The starting design was an antibody Fv modelled against a glutaredoxin domain-containing protein, lying across a surface of helices and strands with both chains in contact.

Target sequence: MVEIIMFTGDTCGKCKGAKFNLGNLPPEAKEKLNLIERNVDQDPMAKRILTEKMGLNTLPTFVIDGNYDKPLIGFEENMGKIMEVLGL

Starting design: VH: QVHLVQSGSELKKPGASVKVSCKASGYTFTSSPIKWVRQAPGQGLEWMGWISRYSGKPAYAQGFTGRFVFSLDTSVDTAFLEISSLKTEDTGIYYCATDLKEYDSSGFYQSIPLAVWGRGTLVTVSS VL: QSVLTQPPSASGTPGQSVNISCSGSSSSIFLKEVYWYQQLPGTAPKLLIYRDNKRPSGVPDRFSGSKSDTSASLAISGLRSEDEADYYCATYDGSLSGLLFGGGTKLTVL

Computed backbone of the complex, before any changes:
């Protein structure tokens, strides 16, 4: 199992592209993925984590297996890494 | 509706083997892995690992990489847990469980871990 | 080795409220999604709360989840005798590649 937390926002166009691609993963990759969305505009705790803990304001941002010290900023920039951890 | 039906209780002696079944049915039987959780008598829940319903490839938590074998028979939608060389400390209830998916309006989903459980299979190992 | 700490027991009287806490050891619980499971005597666990504070269909709103910087909490209001059960918190743990469960809390309704 791999946990991926995706930080999103209500007006984030790149988040829609990320959701589309993650929603279309092969079934075997999806079954090992625990995908969590944290929308910073709907969840004040998610906003605090992104801006205060991680020091970021960029969406989408990804955290793999709880590694908040090494966030992946941007989906297109990190699509290869995300696919690699899912065995693609 | 997703249902997990587990086999009945087992009484075994040390050194024997046991095979517990978990039959899946319903809308998500092909889309979510079968996961295994142990509960020793009077103890809490302990993660054991999971088996892919697509490849049949198991993954085991540390401590379950030896005598414990997950398998799958897709022709009858049934997952199995086999325990070999049984020890008295293997006594406990063995649960199978699976996730559900929570979809949004765009078709994107998030997992709901261990949302569906079998009733458990009691395995008693006693000399 | 990660650990989720729960009190081993809790009690309340019918109609009152109770809180069951869950705290982590090496990672802030604040950064993790928290799940709660109810286990009635002699039955399988049942999902009660997911993603900190969400209730699956069929779980009454007198069950609620919350999370602070240091702990997660399951609150049960309007206690009923049928709430007498074991309650487990859980989080994803990368070292297990799966769920880490708390030790459980036995709730007695007096």
């Amino acid at each position: 199992m791999v946990e991926i937390i995706m930080f999103t926002g209500d007006t984030c166009g790149k988040c829609k592209g990320a959701k589309f691609n993650l929603g279309n993963l092969p079934p075997e990759a999806k079954e090992k993925l625990n995908l969590i969305e944290r929308n910073v505009d709907q969840d004040p705790m998610a906003k605090r984590i992104l801006t205060e803990k991680m020091g970021l304001n960029t969406l989408p941002t990804f955290v793999i297996d709880g590694n908040y010290d090494k966030p992946l900023i941007g989906f297109e920039e990190n699509m290869g890494k995300i696919m690699e951890v899912l065995g693609l | 509706q997703v249902h997990l039906v587990q086999s009945g209780s087992e009484l075994k002696k040390p050194g024997a083997s046991v095979k517990v079944s978990c039959k899946a049915s319903g809308y998500t039987f092909t889309s979510s892995p079968i996961k295994w959780v142990r509960q020793a008598p009077g103890q809490g829940l302990e993660w054991m690992g999971w088996i892919s319903r697509y490849s049949g490839k198991p993954a085991y938590a540390q401590g379950f990489t030896g005598r414990f074998v997950f398998s799958l028979d897709t022709s009858v939608d049934t997952a199995f847990l086999e325990i070999s060389s049984l020890k008295t400390e293997d006594t406990g209830i063995y649960y199978c469980a699976t996730d559900l998916k929570e979809y949004d309006s765009s078709g994107f989903y998030q997992s709901i871990p261990l949302a569906v459980w079998g009733r458990g299979t009691l395995v008693t190992v006693s000399s | 080795q990660s650990v989720l700490t729960q009190p081993p027991s809790a009690s309340g009287t019918p109609g009152q409220s109770v809180n069951i806490s869950c705290s982590g050891s090496s990672s802030s619980i604040f950064l993790k999604e928290v799940y709660w499971y109810q286990q009635l005597p002699g039955t399988a666990p049942k999902l009660l709360i997911y993603r900190d504070n969400k209730r699956p269909s069929g779980v009454p709103d007198r069950f609620s989840g919350s999370k602070s910087d240091t702990s997660a909490s399951l609150a049960i209001s309007g206690l009923r005798s049928e709430d007498e059960a074991d309650y487990y918190c859980a989080t994803y743990d990368g070292s297990l590649s799966g769920l880490l469960f708390g030790g459980g809390t036995k709730l007695t309704v007096l």

Binder residues carry H: for the heavy chain or L: for the light chain, and unprefixed residues belong to the target. Numbering is sequential along each chain. All structures and effects were computed, and none was measured by experiment.

CDR-H1 and CDR-H2 gathered around Glu31, while CDR-H3 lay along the strand from Leu33 to Glu37. CDR-L1 rested against Met45, Ile49 and Tyr68, and both chains met Met1. Each trial edited the parent sequence, meaning the best design so far.

Where H:p.Phe108Tyr, H:p.Gln110Asn and L:p.Leu31Ile were made, in the first trial, predicted affinity slipped. H:Tyr108 kept the contacts with Met6, Lys19, Leu35 and Glu37. The shorter H:Asn110 still hydrogen-bonded to the Glu37 backbone but stopped packing against that residue. L:Ile31 gained Val63 but lost Lys53 and the backbone bond to Tyr68, and the salt bridge from L:Asp69 to Arg48 disappeared. No single edit could be blamed.

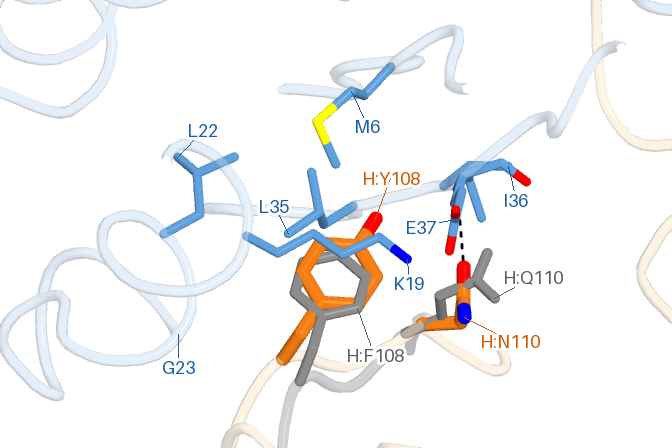
H:p.Phe108Tyr and H:p.Gln110Asn near Met6, Lys19, Leu35 and Glu37, with old side chains gray, new ones orange and target residues blue. Each close-up shows one of several predicted models, with close polar atoms joined by dashes; only those that persist from model to model count as bonds in the text.

The predicted annotation for L:p.Leu31Ile, L:p.Tyr92His and L:p.Ser97Gly was affinity-reducing. L:Ile31 held Tyr68 but left Ile49 and Lys53, perhaps because isoleucine branches closer to the backbone. L:His92 remained against Glu3 but lost tyrosine's packing and hydrogen bond with Met1. L:Gly97, like the serine, only grazed Met1.

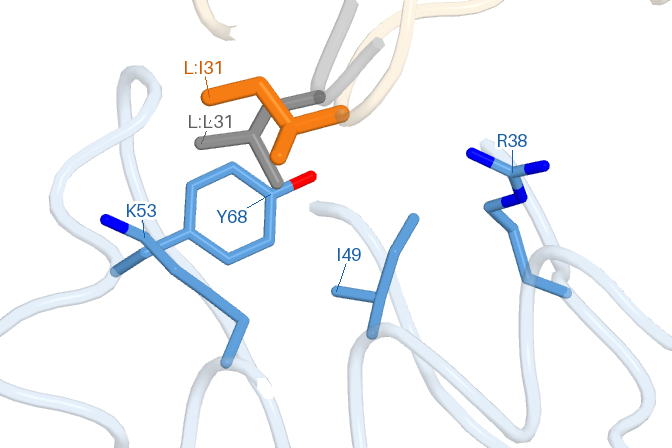
L:p.Leu31Ile beside Ile49, Lys53 and Tyr68.

With H:p.Arg53Thr, the binder's modelled hold on the target tightened. Arginine had bonded to Glu31 only through its own backbone. Threonine kept that bond and added one from its side chain, suggesting that a short hydroxyl donor was better placed than a long, flexible cation. This design became the parent sequence.

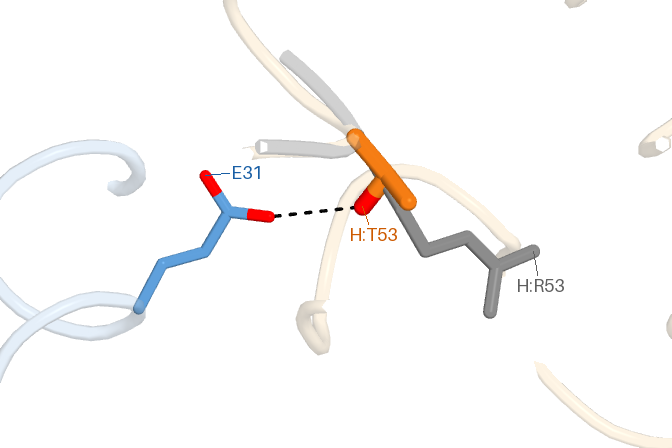
H:p.Arg53Thr beside Glu31.

When H:p.Tyr109Phe and H:p.Ser111Thr were introduced, predicted binding improved. H:Phe109 stayed against Lys30 and Leu35, though it left Gly23. H:Thr111 preserved serine's hydrogen bonds to the Leu33 and Leu35 backbone, and threonine's preference for extended conformations may have suited this strand-like pairing. H:Phe108 also reached Leu22, while H:Thr53 lost its side-chain bond to Glu31. Both edits were carried forward, with the credit undivided.

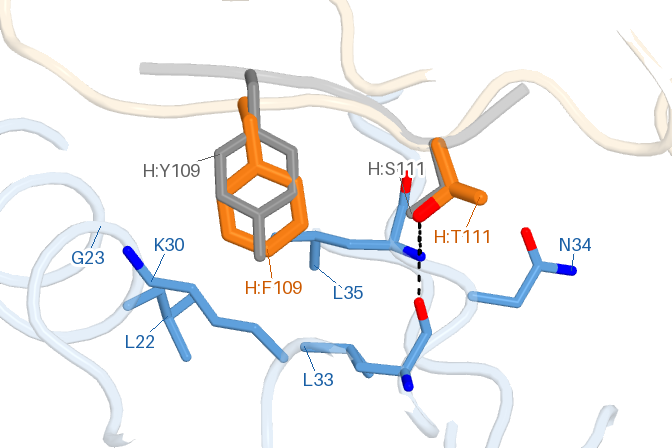
H:p.Ser111Thr and H:p.Tyr109Phe near Lys30, Leu33, Asn34 and Leu35.

For H:p.Ser52Lys with L:p.Tyr92His, computed binding deteriorated sharply versus the parent sequence. H:Ser52 had hydrogen-bonded to Glu31, whereas lysine lost that bond and brought a positive charge close to Lys32. Repulsion was a plausible cause, although the edit was not isolated. L:His92 gained a hydrogen bond to Glu3, which did not rescue the pair.

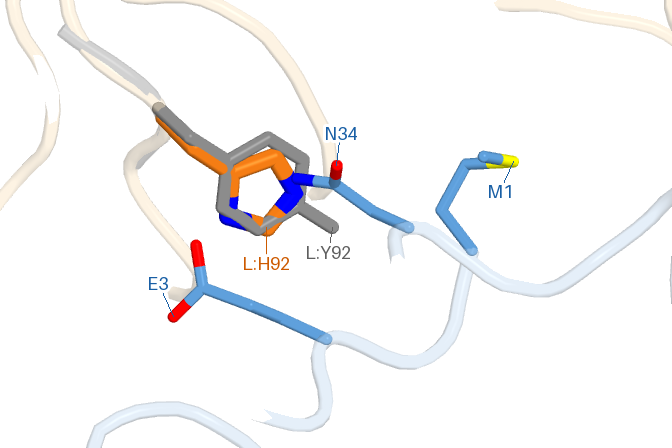
L:p.Tyr92His near Met1, Glu3 and Asn34.

The binder with H:p.Ser32Ala and H:p.Phe108Asn was predicted to underperform the parent sequence. H:Ala32 remained at the fringe of Glu31, as serine had. H:Phe108 had covered Met6, Lys19, Leu22, Leu35 and Glu37, but asparagine retained only Lys19. A small polar amide was probably a poor cover for this largely hydrophobic patch.

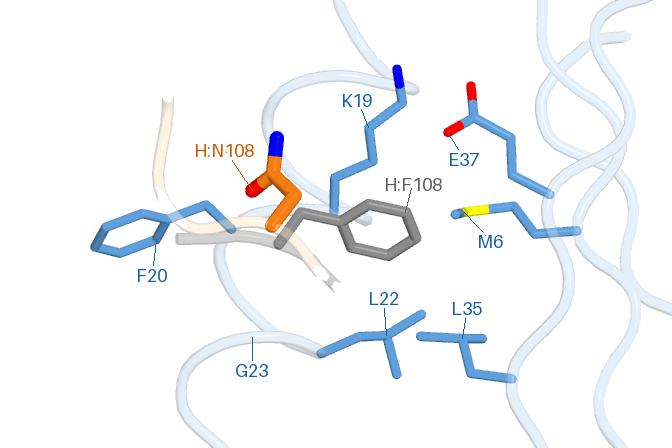
H:p.Phe108Asn near Met6, Lys19, Leu22, Leu35 and Glu37.

Where L:p.Leu99Phe was made, predicted affinity was preserved. Neither side chain made lasting contact with the target, so the ring apparently had nothing to contribute in this setting. The parent sequence was retained.

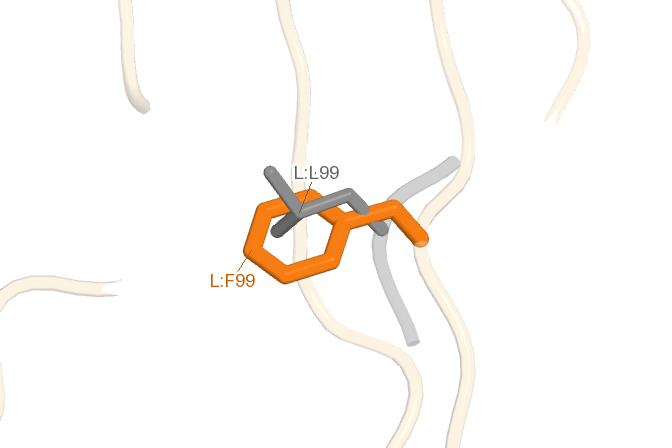
L:p.Leu99Phe, with no target residue close enough to be drawn.

The predicted annotation for H:p.Pro33Tyr, H:p.Ile51Lys and H:p.Thr111Tyr was strongly affinity-reducing. H:Tyr33 kept Met1 and Glu31 and added a bond to the Glu31 backbone, while H:Lys51 lost isoleucine's faint touch there. H:Tyr111 packed against Met1 and Asn34 but gave up the hydrogen bonds to Leu33 and Leu35. The bulky ring probably could not fit where a small hydroxyl side chain had fastened the loop to the strand.

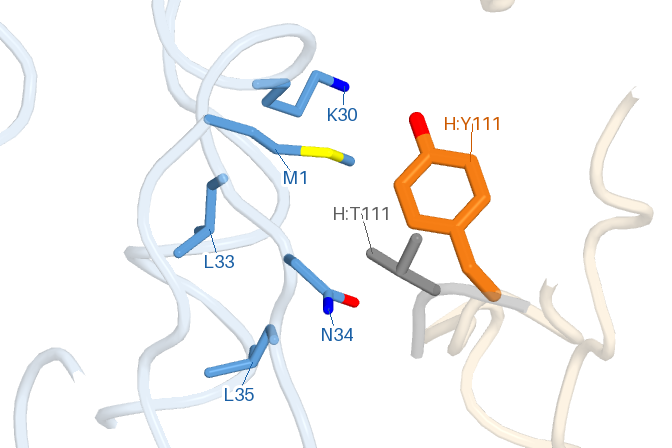
H:p.Thr111Tyr near Met1, Leu33, Asn34 and Leu35.

With H:p.Ser31Trp and H:p.Phe109Pro, the modelled hold loosened greatly. H:Trp31 reached Pro27, where serine had only skimmed Glu31. H:Pro109 exchanged Lys30 and Leu35 for Gly23. Losing the ring and constraining the loop backbone may both have hurt, despite a new salt bridge from H:Asp104 to Lys19.

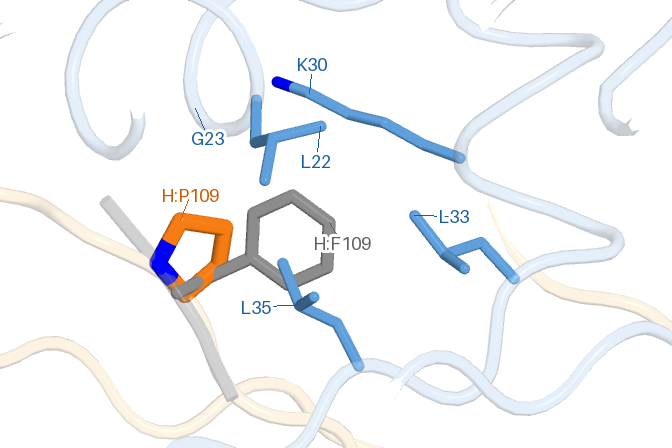
H:p.Phe109Pro near Gly23, Lys30 and Leu35.

When H:p.Tyr54Phe and H:p.Phe109Leu were introduced, predicted binding weakened markedly. H:Phe54 kept tyrosine's packing against Glu28 and Glu31. H:Leu109 held Lys30 but missed Leu35, and H:Phe108 lost Leu22. Taken with the proline result, this suggested that H:109 needed an aromatic ring's reach, with hydrophobicity alone being insufficient.

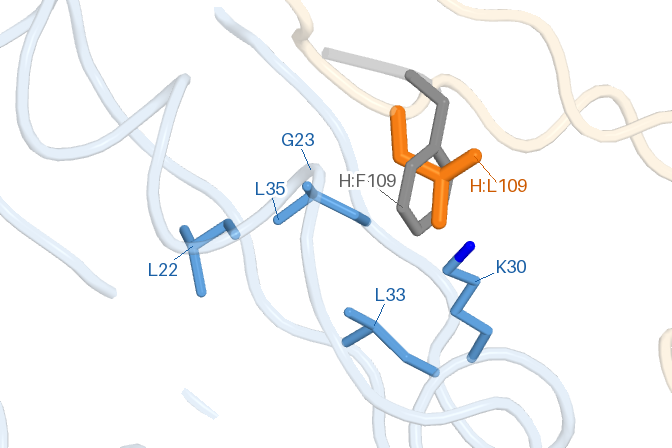
H:p.Phe109Leu near Leu22, Lys30 and Leu35.

For L:p.Leu31Tyr, computed binding held steady versus the parent sequence. Tyrosine reproduced leucine's packing against Ile49, Lys53 and Tyr68, along with the backbone bond to Tyr68. The site seemed to have room for a ring without rewarding it, and leucine stayed.

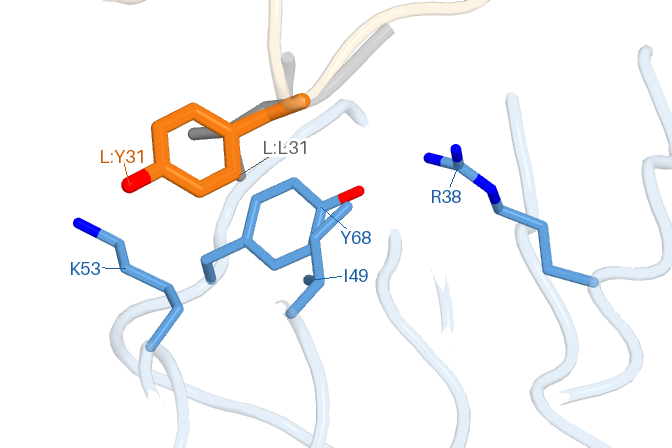
L:p.Leu31Tyr beside Ile49, Lys53 and Tyr68.

The binder with H:p.Pro33Gly, L:p.Glu33Val and L:p.Leu99Phe was predicted to outbind the parent sequence. H:Gly33 traded proline's packing against Met1 and Glu31 for a backbone hydrogen bond to Glu31; unlike proline, glycine has an amide hydrogen to donate. L:Val33 gave up the salt bridge to Arg38 but stayed against Ile36, a natural partner for a nonpolar side chain. L:Phe99 now reached Met1, as did H:Trp47, and H:Trp50 gained Glu31 and Lys32. Since L:p.Leu99Phe alone had been neutral, any benefit from it presumably depended on its companions. All three edits entered the parent sequence.

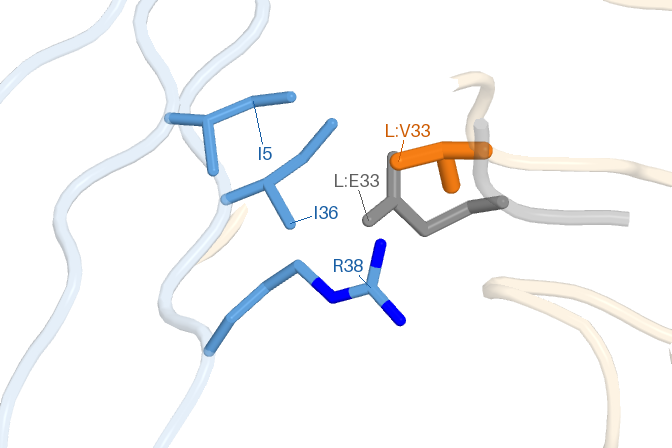
L:p.Glu33Val near Ile5, Ile36 and Arg38.

Where H:p.Gly33Asn, H:p.Ser52Tyr and H:p.Gln110His were made, predicted affinity slipped. H:Asn33 added contacts with Glu31. H:Tyr52 replaced serine's bond to Glu31 with one to the Met1 backbone and packed against Glu31 and Lys32, possibly displacing H:Trp50, which lost both. H:His110 lost glutamine's packing against Ile36 and Glu37 and its bond to the Glu37 backbone, perhaps lacking the flexibility to reach them.

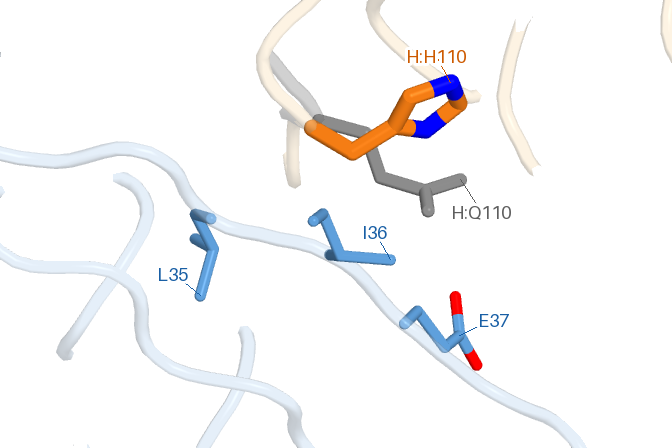
H:p.Gln110His near Leu35, Ile36 and Glu37.

The predicted annotation for L:p.Ser97Phe was affinity-neutral. Serine had only brushed Met1, and phenylalanine merely brushed Met1 and Asp65. The added bulk apparently found no surface to bury, and the edit was not kept.

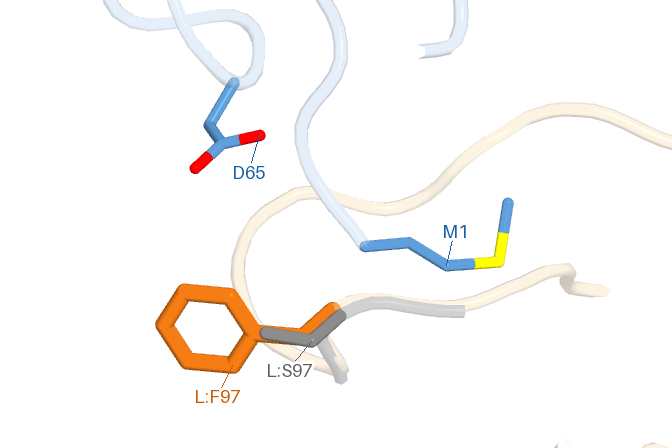
L:p.Ser97Phe near Met1 and Asp65.

With H:p.Lys35Ile and L:p.Tyr35Gln, the modelled hold was essentially unchanged. H:Ile35 packed against Met1, which lysine had scarcely reached, and L:Gln35 lost tyrosine's marginal contact with Asn34 and Ile36. L:Ser97 gained a backbone bond to Met1, but L:Phe99 lost Met1 and H:Gly33 its bond to Glu31. Gains and losses seemed to cancel, and the parent sequence stood.

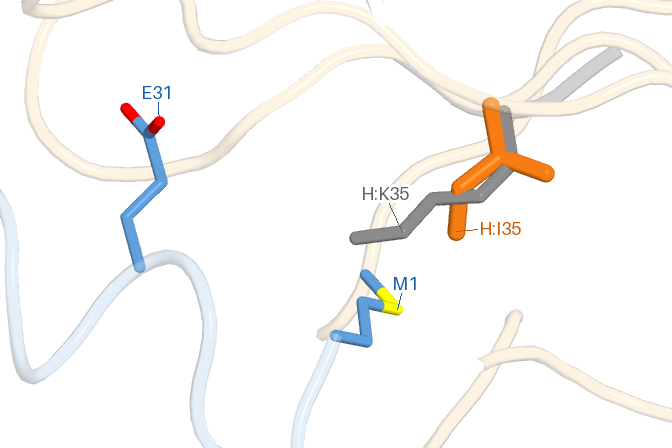
H:p.Lys35Ile near Met1 and Glu31.

When H:p.Lys35Phe, H:p.Thr53His and H:p.Lys101Glu were introduced, predicted binding weakened severely. The binder shifted on the target, and H:Phe35 now met Pro44, away from Met1. H:His53 lost threonine's hydrogen bonds to Glu31, and H:Glu101 lost lysine's packing against Lys30, so an opposite charge had not secured a salt bridge. The movement made it impossible to separate causes from consequences.

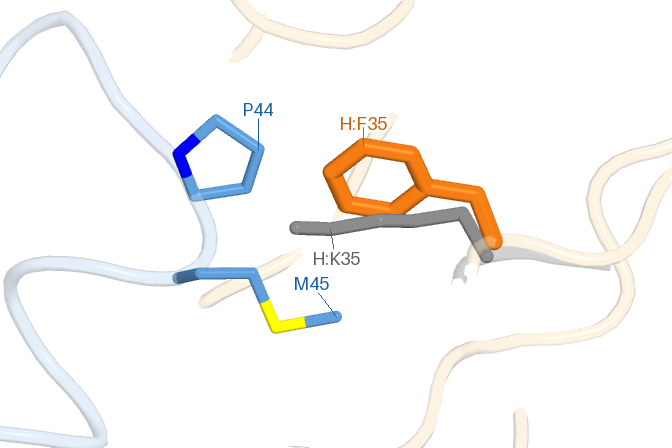
H:p.Lys35Phe near Pro44 and Met45, with the old binder laid onto the new pose.

For H:p.Thr30Asn, H:p.Tyr54Arg and L:p.Tyr92Phe, computed binding held steady versus the parent sequence. H:Asn30 lost only a glancing contact with Glu31. H:Arg54 still packed against Pro27 and Glu28, without the backbone bond to Glu31. L:Phe92 kept Met1, Val2, Glu3 and Asp65 but lost the hydrogen bonds to Met1 and Asp65, suggesting that the ring mattered more than its hydroxyl. These edits were not kept.

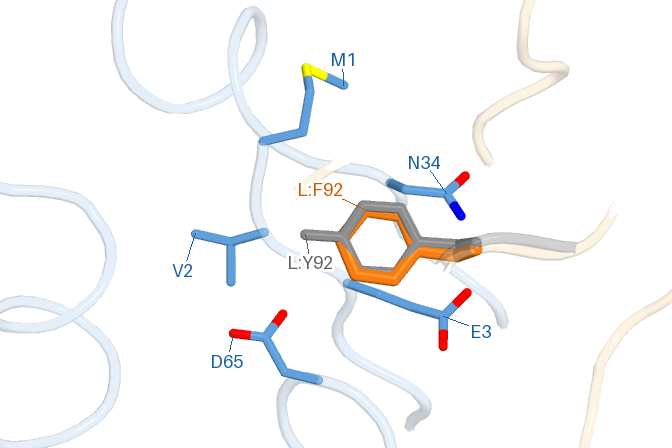
L:p.Tyr92Phe near Met1, Val2, Glu3 and Asp65.

The best design overall carried H:p.Pro33Gly, H:p.Arg53Thr, H:p.Tyr109Phe, H:p.Ser111Thr, L:p.Glu33Val and L:p.Leu99Phe. It was predicted to bind far better than the start, with a confidently modelled interface.

Final design: VH: QVHLVQSGSELKKPGASVKVSCKASGYTFTSSGIKWVRQAPGQGLEWMGWISTYSGKPAYAQGFTGRFVFSLDTSVDTAFLEISSLKTEDTGIYYCATDLKEYDSSGFFQTIPLAVWGRGTLVTVSS VL: QSVLTQPPSASGTPGQSVNISCSGSSSSIFLKVVYWYQQLPGTAPKLLIYRDNKRPSGVPDRFSGSKSDTSASLAISGLRSEDEADYYCATYDGSLSGFLFGGGTKLTVL

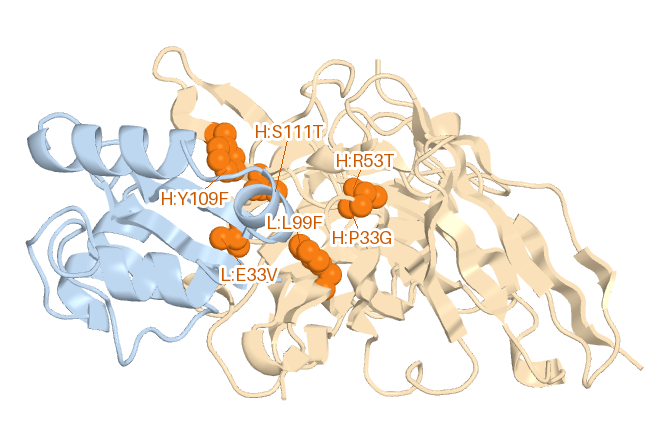
The whole final complex, with the target pale blue, the binder pale orange and side chains that differ from the start shown as orange spheres.

For this target, the predictions favored small residues around Glu31: glycine at H:33, serine at H:52 and threonine at H:53, all forming hydrogen bonds. They favored phenylalanine at H:108 and H:109 over the patch around Leu22, Lys30 and Leu35, with glutamine at H:110 and threonine at H:111 bonding to the strand's backbone. On the light chain, they favored leucine or tyrosine at L:31 against Ile49 and Tyr68, a six-membered ring at L:92 beside Met1, and valine at L:33 together with phenylalanine at L:99.

The changes to avoid, inferred mostly from combined edits, were a positive charge at H:52 near Lys32, bulk at H:111, loss of the ring at H:108 or H:109, isoleucine at L:31 and histidine at L:92. Enlarging a side chain without gaining a firm contact brought no predicted benefit.